The target was a putative ACR (COG1430) from Lautropia: MAAPAPAGLADGGTHWARGWRRAQGASIRMASLLLVAGTSLAGIQPAQATPPYRMPVVELEAGGQRIDAELARTEPERERGLMHRTVMPENHGMLFVFEQPAQYCFWMRNTLIPLTVAFLDEDGKVADLADMQPRDERSHCPSRPVRHALEMNQGWFDAHGVKVGDVVKGLETVPNGEPKP

The starting nanobody, numbered sequentially along its chain, was: EVQLLESGGGEVQPGGSLRLSCAASGFTFSSYIMSWYRQAPGKQREWVSTINRGGDPVYAESVKGRFTISRDNAKNTLYLQMSSLRAEDTAVYYCAKLRKRRWWILNSPASVDYWGQGTLVTVKP

Backbone model:
């Protein structure tokens, strides 16, 4: 079990307040708000992790599959993205949420796992798909303005028959993106 | 202090060529995505081309095939080679330093951190 490293921040490391994980041999998996550490000899609370910048997770659905997507809706979350991750579970991804529609071009700086980005229109329909290779800094741009971009492990959309024009469900529960600075 | 100093603008006949340069200082040039923008009289500033740290370009459709963006990281210089110039290419051309992010915005100056002062290109009849 690897803790994600919060590295690669260009903007001076601004972080969103969040929580975190585990029992002794017992695992604490939290996809949610707050985490309580075990019974180390002294501490009342919380262990520490470095700032517990866990992103909220939302449930989406595409291709008949449930997706657990981390939300990146603040500027620091969107800037970090999936940088430095070495693995991501099969049906997990990240949903980038912006305040305003635009043609957001993505690249794979400091990103170590192969990903596919799906650019989603206002109805959750896939406008564009692009495979992106680790560390490749070529830009991948949607053909029209979008507010949401969903990153999954590369090959996930193909494996589940999700193509341009298909709908990713669940966006209605997603909070809007925070304004940029 | 960040400085972006454009040069190479001037008058040219239709079909002609110009090469613009942008000398950059005050930041680690090789660490940033760079762009060219242009602004025709009475119009909004529009995106022309963007180049990543490794030299891979993206172009506005209106200039694709006629303009070539490049960079020399050892000389801290951004270039725009313009060929097959047309009257609608007449504009002030601006060098732009983009913010460090996983994304940038196509056709919008919103990702720009710092602008140069511009160099005028005029395509004569």
């Amino acid at each position: 079990m690897a803790a994600p490293a919060p590295a690669g921040l260009a903007d001076g490391g601004t972080h969103w307040a969040r929580g975190w994980r585990r029992a002794q041999g017992a695992s604490i998996r939290m996809a949610s708000l707050l985490l309580v550490a075990g019974t180390s000899l002294a501490g009342i609370q919380p262990a520490q992790a470095t700032p517990p910048y866990r992103m909220p997770v939302v449930e989406l659905e595409a291709g008949g599959q449930r997706i657990d997507a981390e939300l990146a809706r603040t500027e620091p979350e969107r800037e970090r993205g999936l940088m430095h991750r070495t693995v991501m579970p099969e049906n997990h991804g990240m949903l980038f949420v912006f305040e305003q529609p635009a043609q957001y071009c993505f690249w794979m700086r400091n990103t170590l796992i192969p990903l596919t980005v799906a650019f989603l229109d206002e109805d959750g329909k896939v406008a564009d798909l692009a495979d992106m290779q680790p560390r490749d800094e070529r830009s991948h741009c949607p053909s029209r303005p979008v507010r949401h971009a969903l990153e999954m492990n590369q090959g996930w959309f193909d494996a589940h028959g999700v193509k341009v024009g298909d709908v990713v469900k669940g966006l209605e529960t997603v909070p809007n993106g925070e304004p940029k600075p | 202090e960040v400085q972006l100093l454009e040069s190479g603008g001037g008058e040219v006949q239709p079909g002609g060529s110009l090469r613009l340069s942008c000398a950059a200082s005050g930041f680690t040039f090789s660490s940033y995505i760079m762009s060219w923008y242009r602004q025709a009289p009475g119009k909004q500033r529009e995106w022309v081309s963007t180049i990543n740290r490794g030299g891979d370009p993206v172009y506005a459709e209106s200039v694709k095939g006629r303009f070539t963006i490049s960079r020399d990281n050892a000389k801290n210089t951004l270039y725009l080679q313009m060929s097959s110039l047309r009257a609608e290419d007449t504009a002030v051309y601006y060098c732009a330093k983009l913010r460090k992010r996983r994304w940038w915005i196509l056709n919008s100056p919103a990702s720009v951190d710092y602008w140069g002062q511009g160099t005028l290109v005029t395509v004569k009849p």

Nothing was measured in the lab, so all structures and effects on binding here are a model's predictions.

The first variant, S31G, changed a CDR1 serine that only grazed the target's Arg109. Predicted binding was about the same, so the starting design remained the parent sequence. Gly31 made a backbone hydrogen bond to Arg109, which apparently added little.

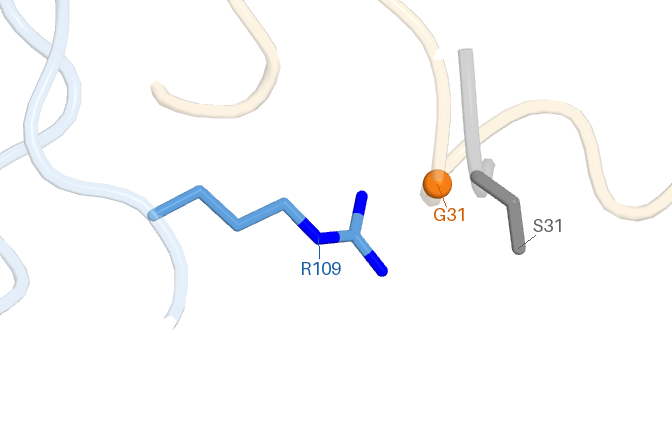
S31G beside target Arg109, with the old side chain in gray, the new residue in orange and the target in blue. Here and below, any dashes link polar atoms that lie close in one sampled model; some don't hold up in repeat predictions, and the text doesn't count them.

In CDR3, I105T replaced an isoleucine that rested against the target's Tyr104. This variant was predicted to bind more tightly and became the parent sequence. Thr105 still lay against Tyr104, while the binder's Arg99 gained contact with target Lys180. A smaller, more polar side chain may suit this spot, though the local contacts alone did not explain the gain.

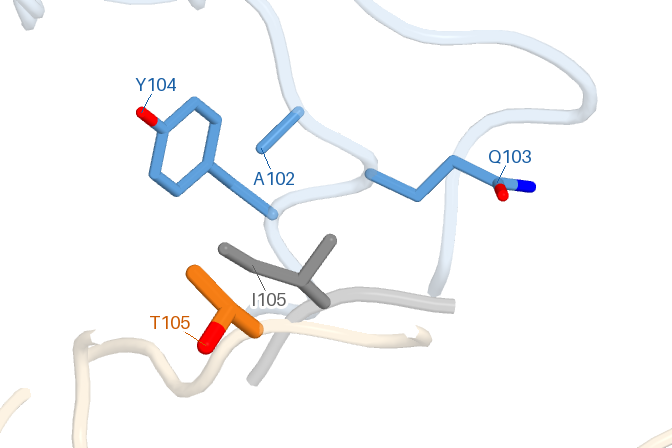
I105T with target Ala102, Gln103 and Tyr104.

T105F then exchanged that threonine, beside target Tyr104, for phenylalanine. The mutation was predicted to impair binding severely, and threonine stayed. The nanobody could no longer be placed reliably on the target, so a lack of room for the ring is only a plausible guess.

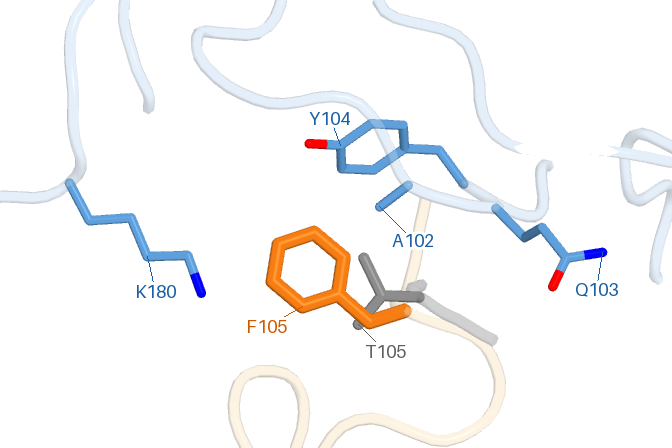
T105F with target Ala102, Gln103, Tyr104 and Lys180.

Next door, L106M altered a leucine that touched target Gln103 and Cys105 and shared a backbone hydrogen bond with Gln103. It was predicted to improve binding and was carried forward alongside I105T. Met106 preserved those interactions and also reached target Cys141, although the binder's Ala110 lost its backbone hydrogen bond to target Lys180. Methionine's longer, flexible, nonpolar chain probably fitted the surface around the cysteines better.

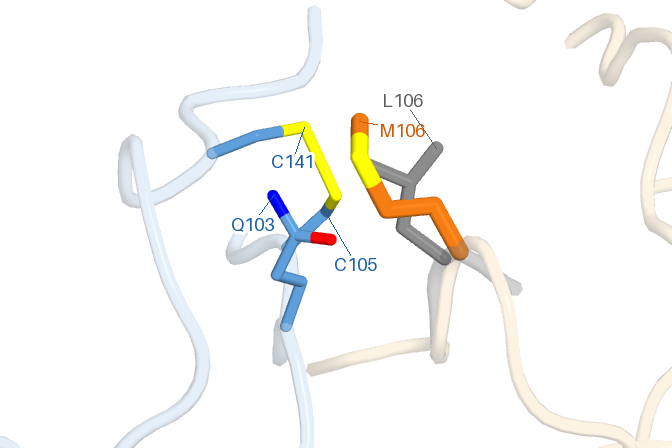
L106M with target Gln103, Cys105 and Cys141.

In CDR2, N52D changed an asparagine that hydrogen-bonded to the backbone of target Glu137. The variant was predicted to bind far more weakly and was dropped. Asp52 lost that bond and merely brushed target Glu137, Arg138 and Ser139. Aspartate lacks asparagine's side-chain hydrogen-bond donor and brings a negative charge near the glutamate, both likely costs.

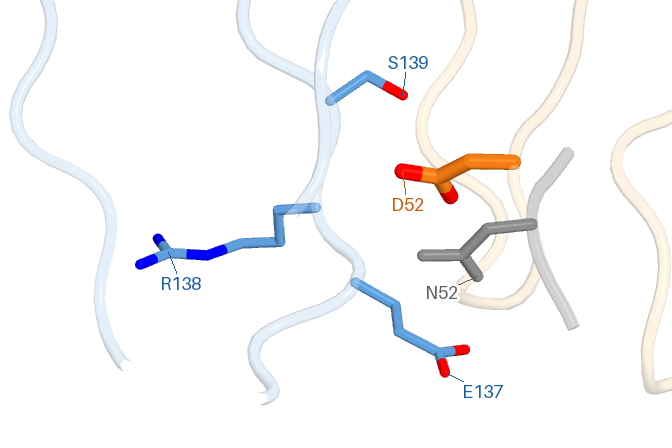
N52D with target Glu137, Arg138 and Ser139.

R102L replaced a CDR3 arginine that lay against target Met83, hydrogen-bonded to the backbone of Trp107 and formed a salt bridge with Glu151. Binding was predicted to change little, and the parent sequence stood. Leu102 retained the backbone pairing with Trp107 and contacted Gly81, Met83 and Arg109 on the target. That packing may have offset the lost salt bridge.

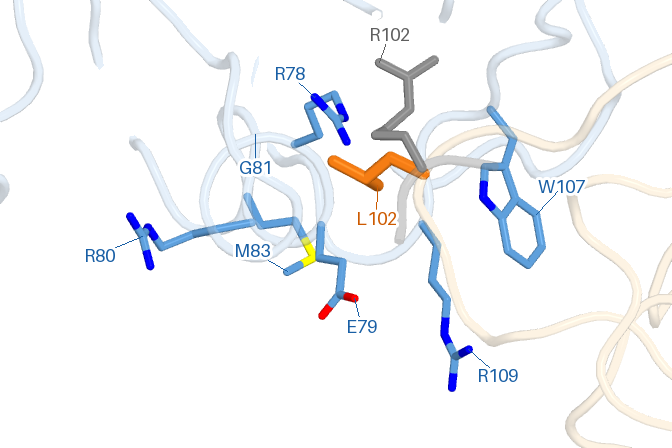
R102L with target residues including Gly81, Met83, Trp107 and Arg109.

R102W put tryptophan in place of the same arginine, amid target Met83, Trp107 and Glu151. This variant was predicted to bind much more weakly and was set aside. No dependable bound arrangement emerged, perhaps because the broad, rigid indole could not fit where a flexible chain had.

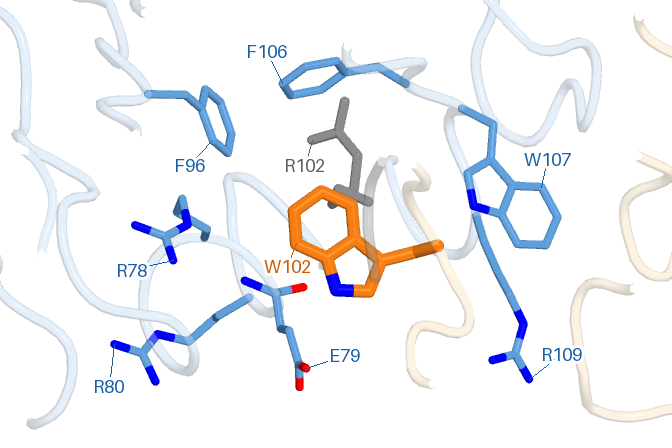
R102W with target residues including Glu79, Phe96, Phe106 and Trp107.

With R102V, the arginine reaching to target Glu151 gave way to valine. The mutation was predicted to impair binding, so Arg102 remained. Val102 paired with the backbones of target Glu79 and Trp107 and touched Met83 and Phe96, but made no salt bridge. Since leucine had been tolerated, lost charge alone seemed an unlikely cause; the shorter, beta-branched valine probably filled the space less well.

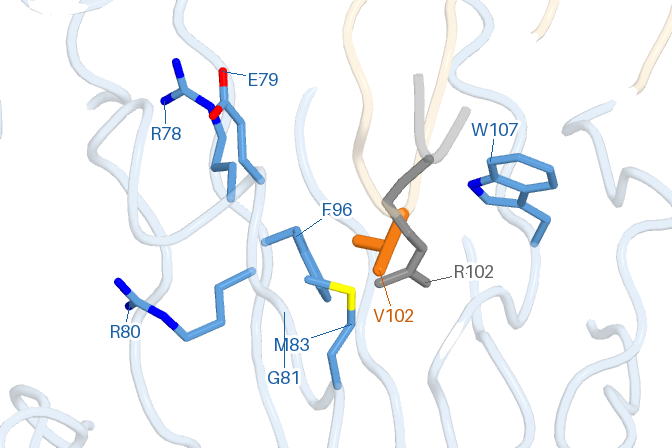
R102V with target residues including Glu79, Met83, Phe96 and Trp107.

K100G removed a CDR3 lysine side chain that pressed against the target's similarly charged Arg109. The variant was predicted to bind far more tightly and became the new parent sequence. Gly100 only skimmed target Glu79 and Trp107, and the nanobody shifted its position. The binder's Arg101 gained a backbone hydrogen bond to target Glu79 while giving up its packing there and its salt bridge with Glu75. Relief of charge repulsion was a likely contributor, though glycine's small size and backbone freedom may also have mattered.

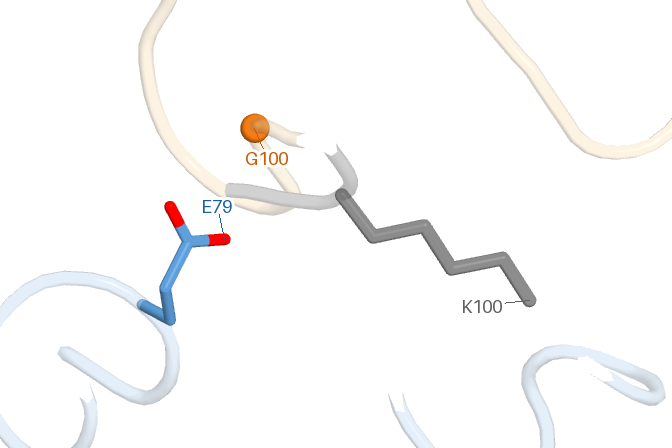
K100G near target Glu79, with the previous binder overlaid on the new pose.

R101Y came next, at an arginine whose backbone now hydrogen-bonded to target Glu79 and Trp107. Predicted binding stayed roughly level, and the mutation was not kept. Tyr101 held the bond to Trp107 and leaned on target Glu79 and Arg109. Other contacts appeared, including a salt bridge from binder Arg99 to target Glu79, without a clear net benefit.

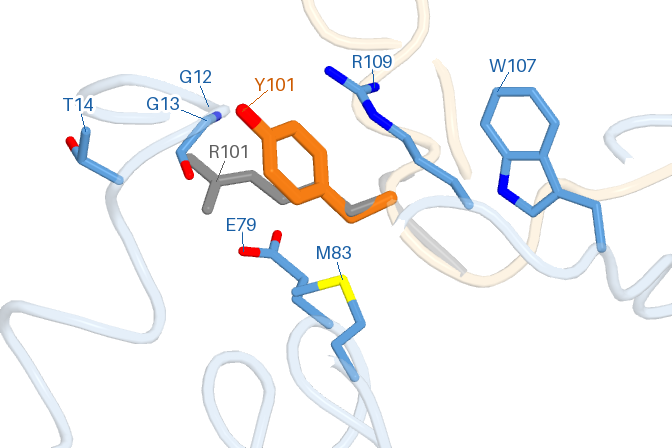
R101Y with target residues including Glu79, Met83, Trp107 and Arg109.

At the end of CDR3, Y114L replaced a tyrosine with no persistent target contact. It was predicted to leave binding much as it was, and Tyr114 stayed. Leucine made no lasting contact either, consistent with a position outside the interface.

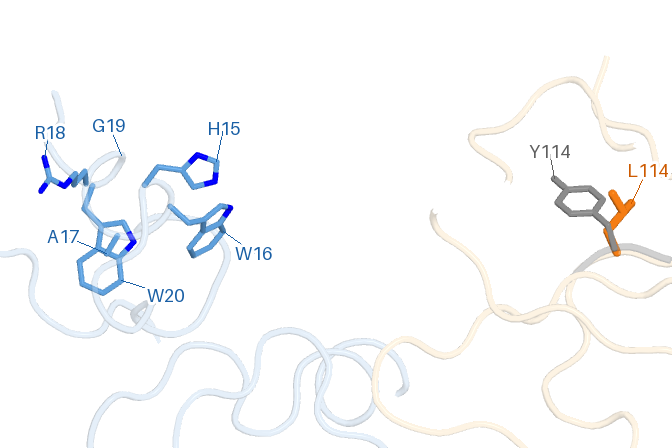
Y114L with the target stretch from His15 to Trp20.

R99N changed a CDR3 arginine that formed a salt bridge with target Glu75 in the parent sequence. It was predicted to impair binding greatly and was discarded. Asn99 had only a glancing contact with target Lys180. The short, neutral amide could not replace the ion pair, which suggested that this was an important anchor.

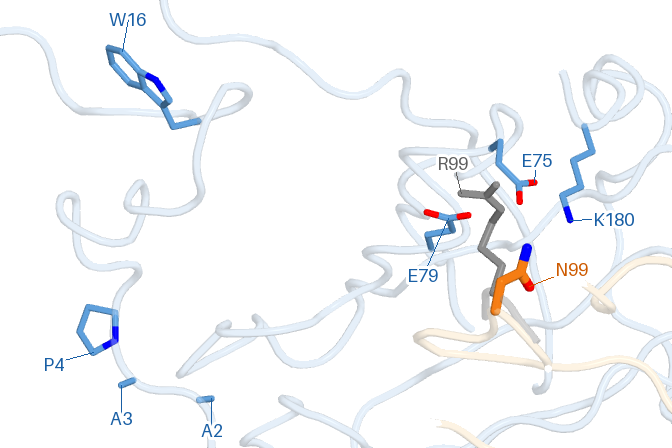
R99N with target residues including Glu75, Glu79 and Lys180.

Back in CDR1, Y32H swapped a tyrosine that did not consistently touch the target. The variant was predicted to bind about as tightly as the parent sequence, which was retained. His32 likewise found no regular partner, probably explaining the lack of effect.

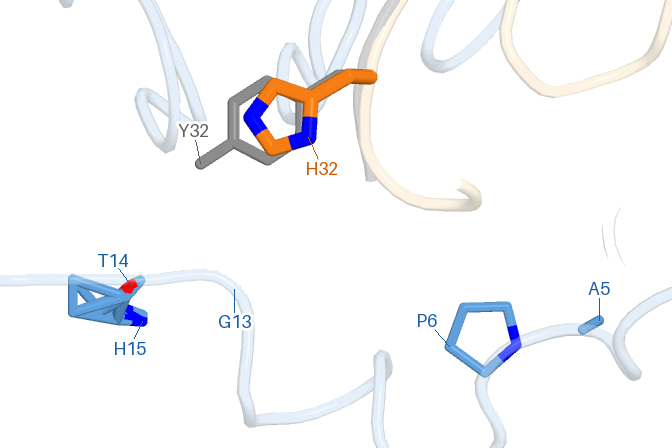
Y32H with target Ala5, Pro6, Gly13, Thr14 and His15.

R101N returned to the arginine held through its backbone to target Glu79 and Trp107. No appreciable change in binding was predicted, and arginine stayed. Asn101 kept those bonds and added side-chain hydrogen bonds to target Glu79 and Arg109. Together with the tyrosine result, this implied that the backbone mattered more here than the side chain.

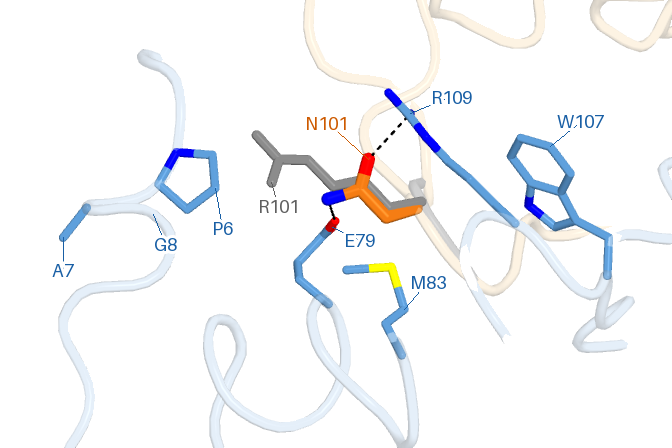
R101N with target residues including Glu79, Met83, Trp107 and Arg109.

M106Q replaced the methionine nestled against target Gln103, Cys105 and Cys141. This variant was predicted to bind more weakly and was not adopted. Gln106 preserved the backbone bond to Gln103 but packed only against Cys105. Glutamine is about as long as methionine, so the site seemed to favor nonpolar character as well as reach.

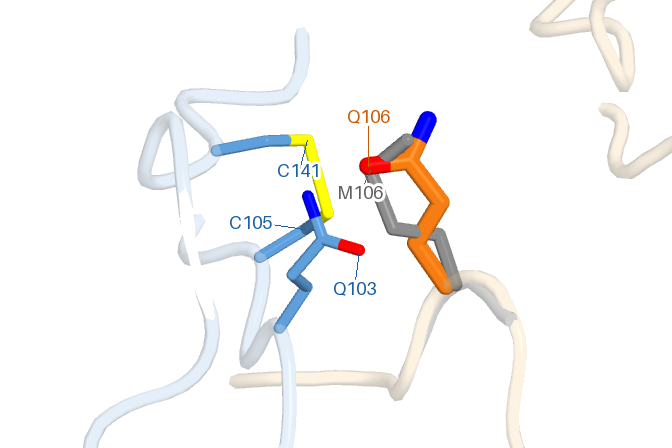
M106Q with target Gln103, Cys105 and Cys141.

Y32N substituted asparagine for the CDR1 tyrosine that lacked a stable target partner. Predicted binding was essentially unchanged, and so the parent sequence was kept. Asn32 also formed no sustained contact, again suggesting a peripheral position.

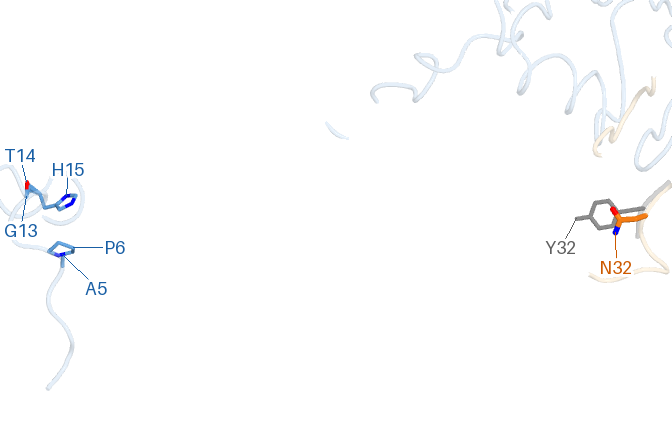
Y32N with target Ala5, Pro6, Gly13, Thr14 and His15.

The best design overall carried K100G/I105T/L106M, had a confidently modelled interface and was predicted to bind far more tightly than the starting nanobody: EVQLLESGGGEVQPGGSLRLSCAASGFTFSSYIMSWYRQAPGKQREWVSTINRGGDPVYAESVKGRFTISRDNAKNTLYLQMSSLRAEDTAVYYCAKLRGRRWWTMNSPASVDYWGQGTLVTVKP

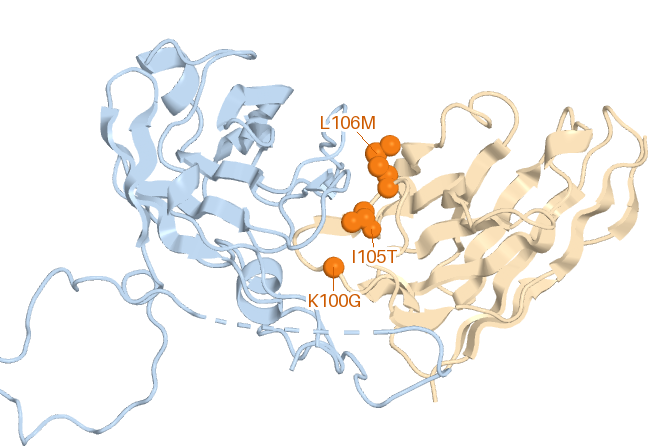
The final complex, with the target in pale blue, the binder in pale orange and the mutated positions as orange spheres.

For this target, the predictions favored a CDR3 whose residues 102, 104 and 106 paired backbone to backbone with target Trp107, Cys105 and Gln103. Within that stretch, binder Trp103 lay against target Arg78, Phe98, Tyr104 and Phe106, and binder Trp104 against target Cys105 and Ser139, though neither tryptophan was varied. The preferred binder residues were arginine at 99 to pair with target Glu75, glycine at 100, a small threonine at 105, a long, nonpolar methionine at 106, and asparagine at 52 to hydrogen-bond to the backbone of target Glu137.

Binder position 102 accepted arginine or leucine, while 31, 32, 101 and 114 tolerated the substitutions tried. The predictions argued against lysine at 100 near target Arg109, aspartate at 52, losing the salt bridge at 99, bulky aromatics at 102 or 105, valine at 102 and a polar amide at 106.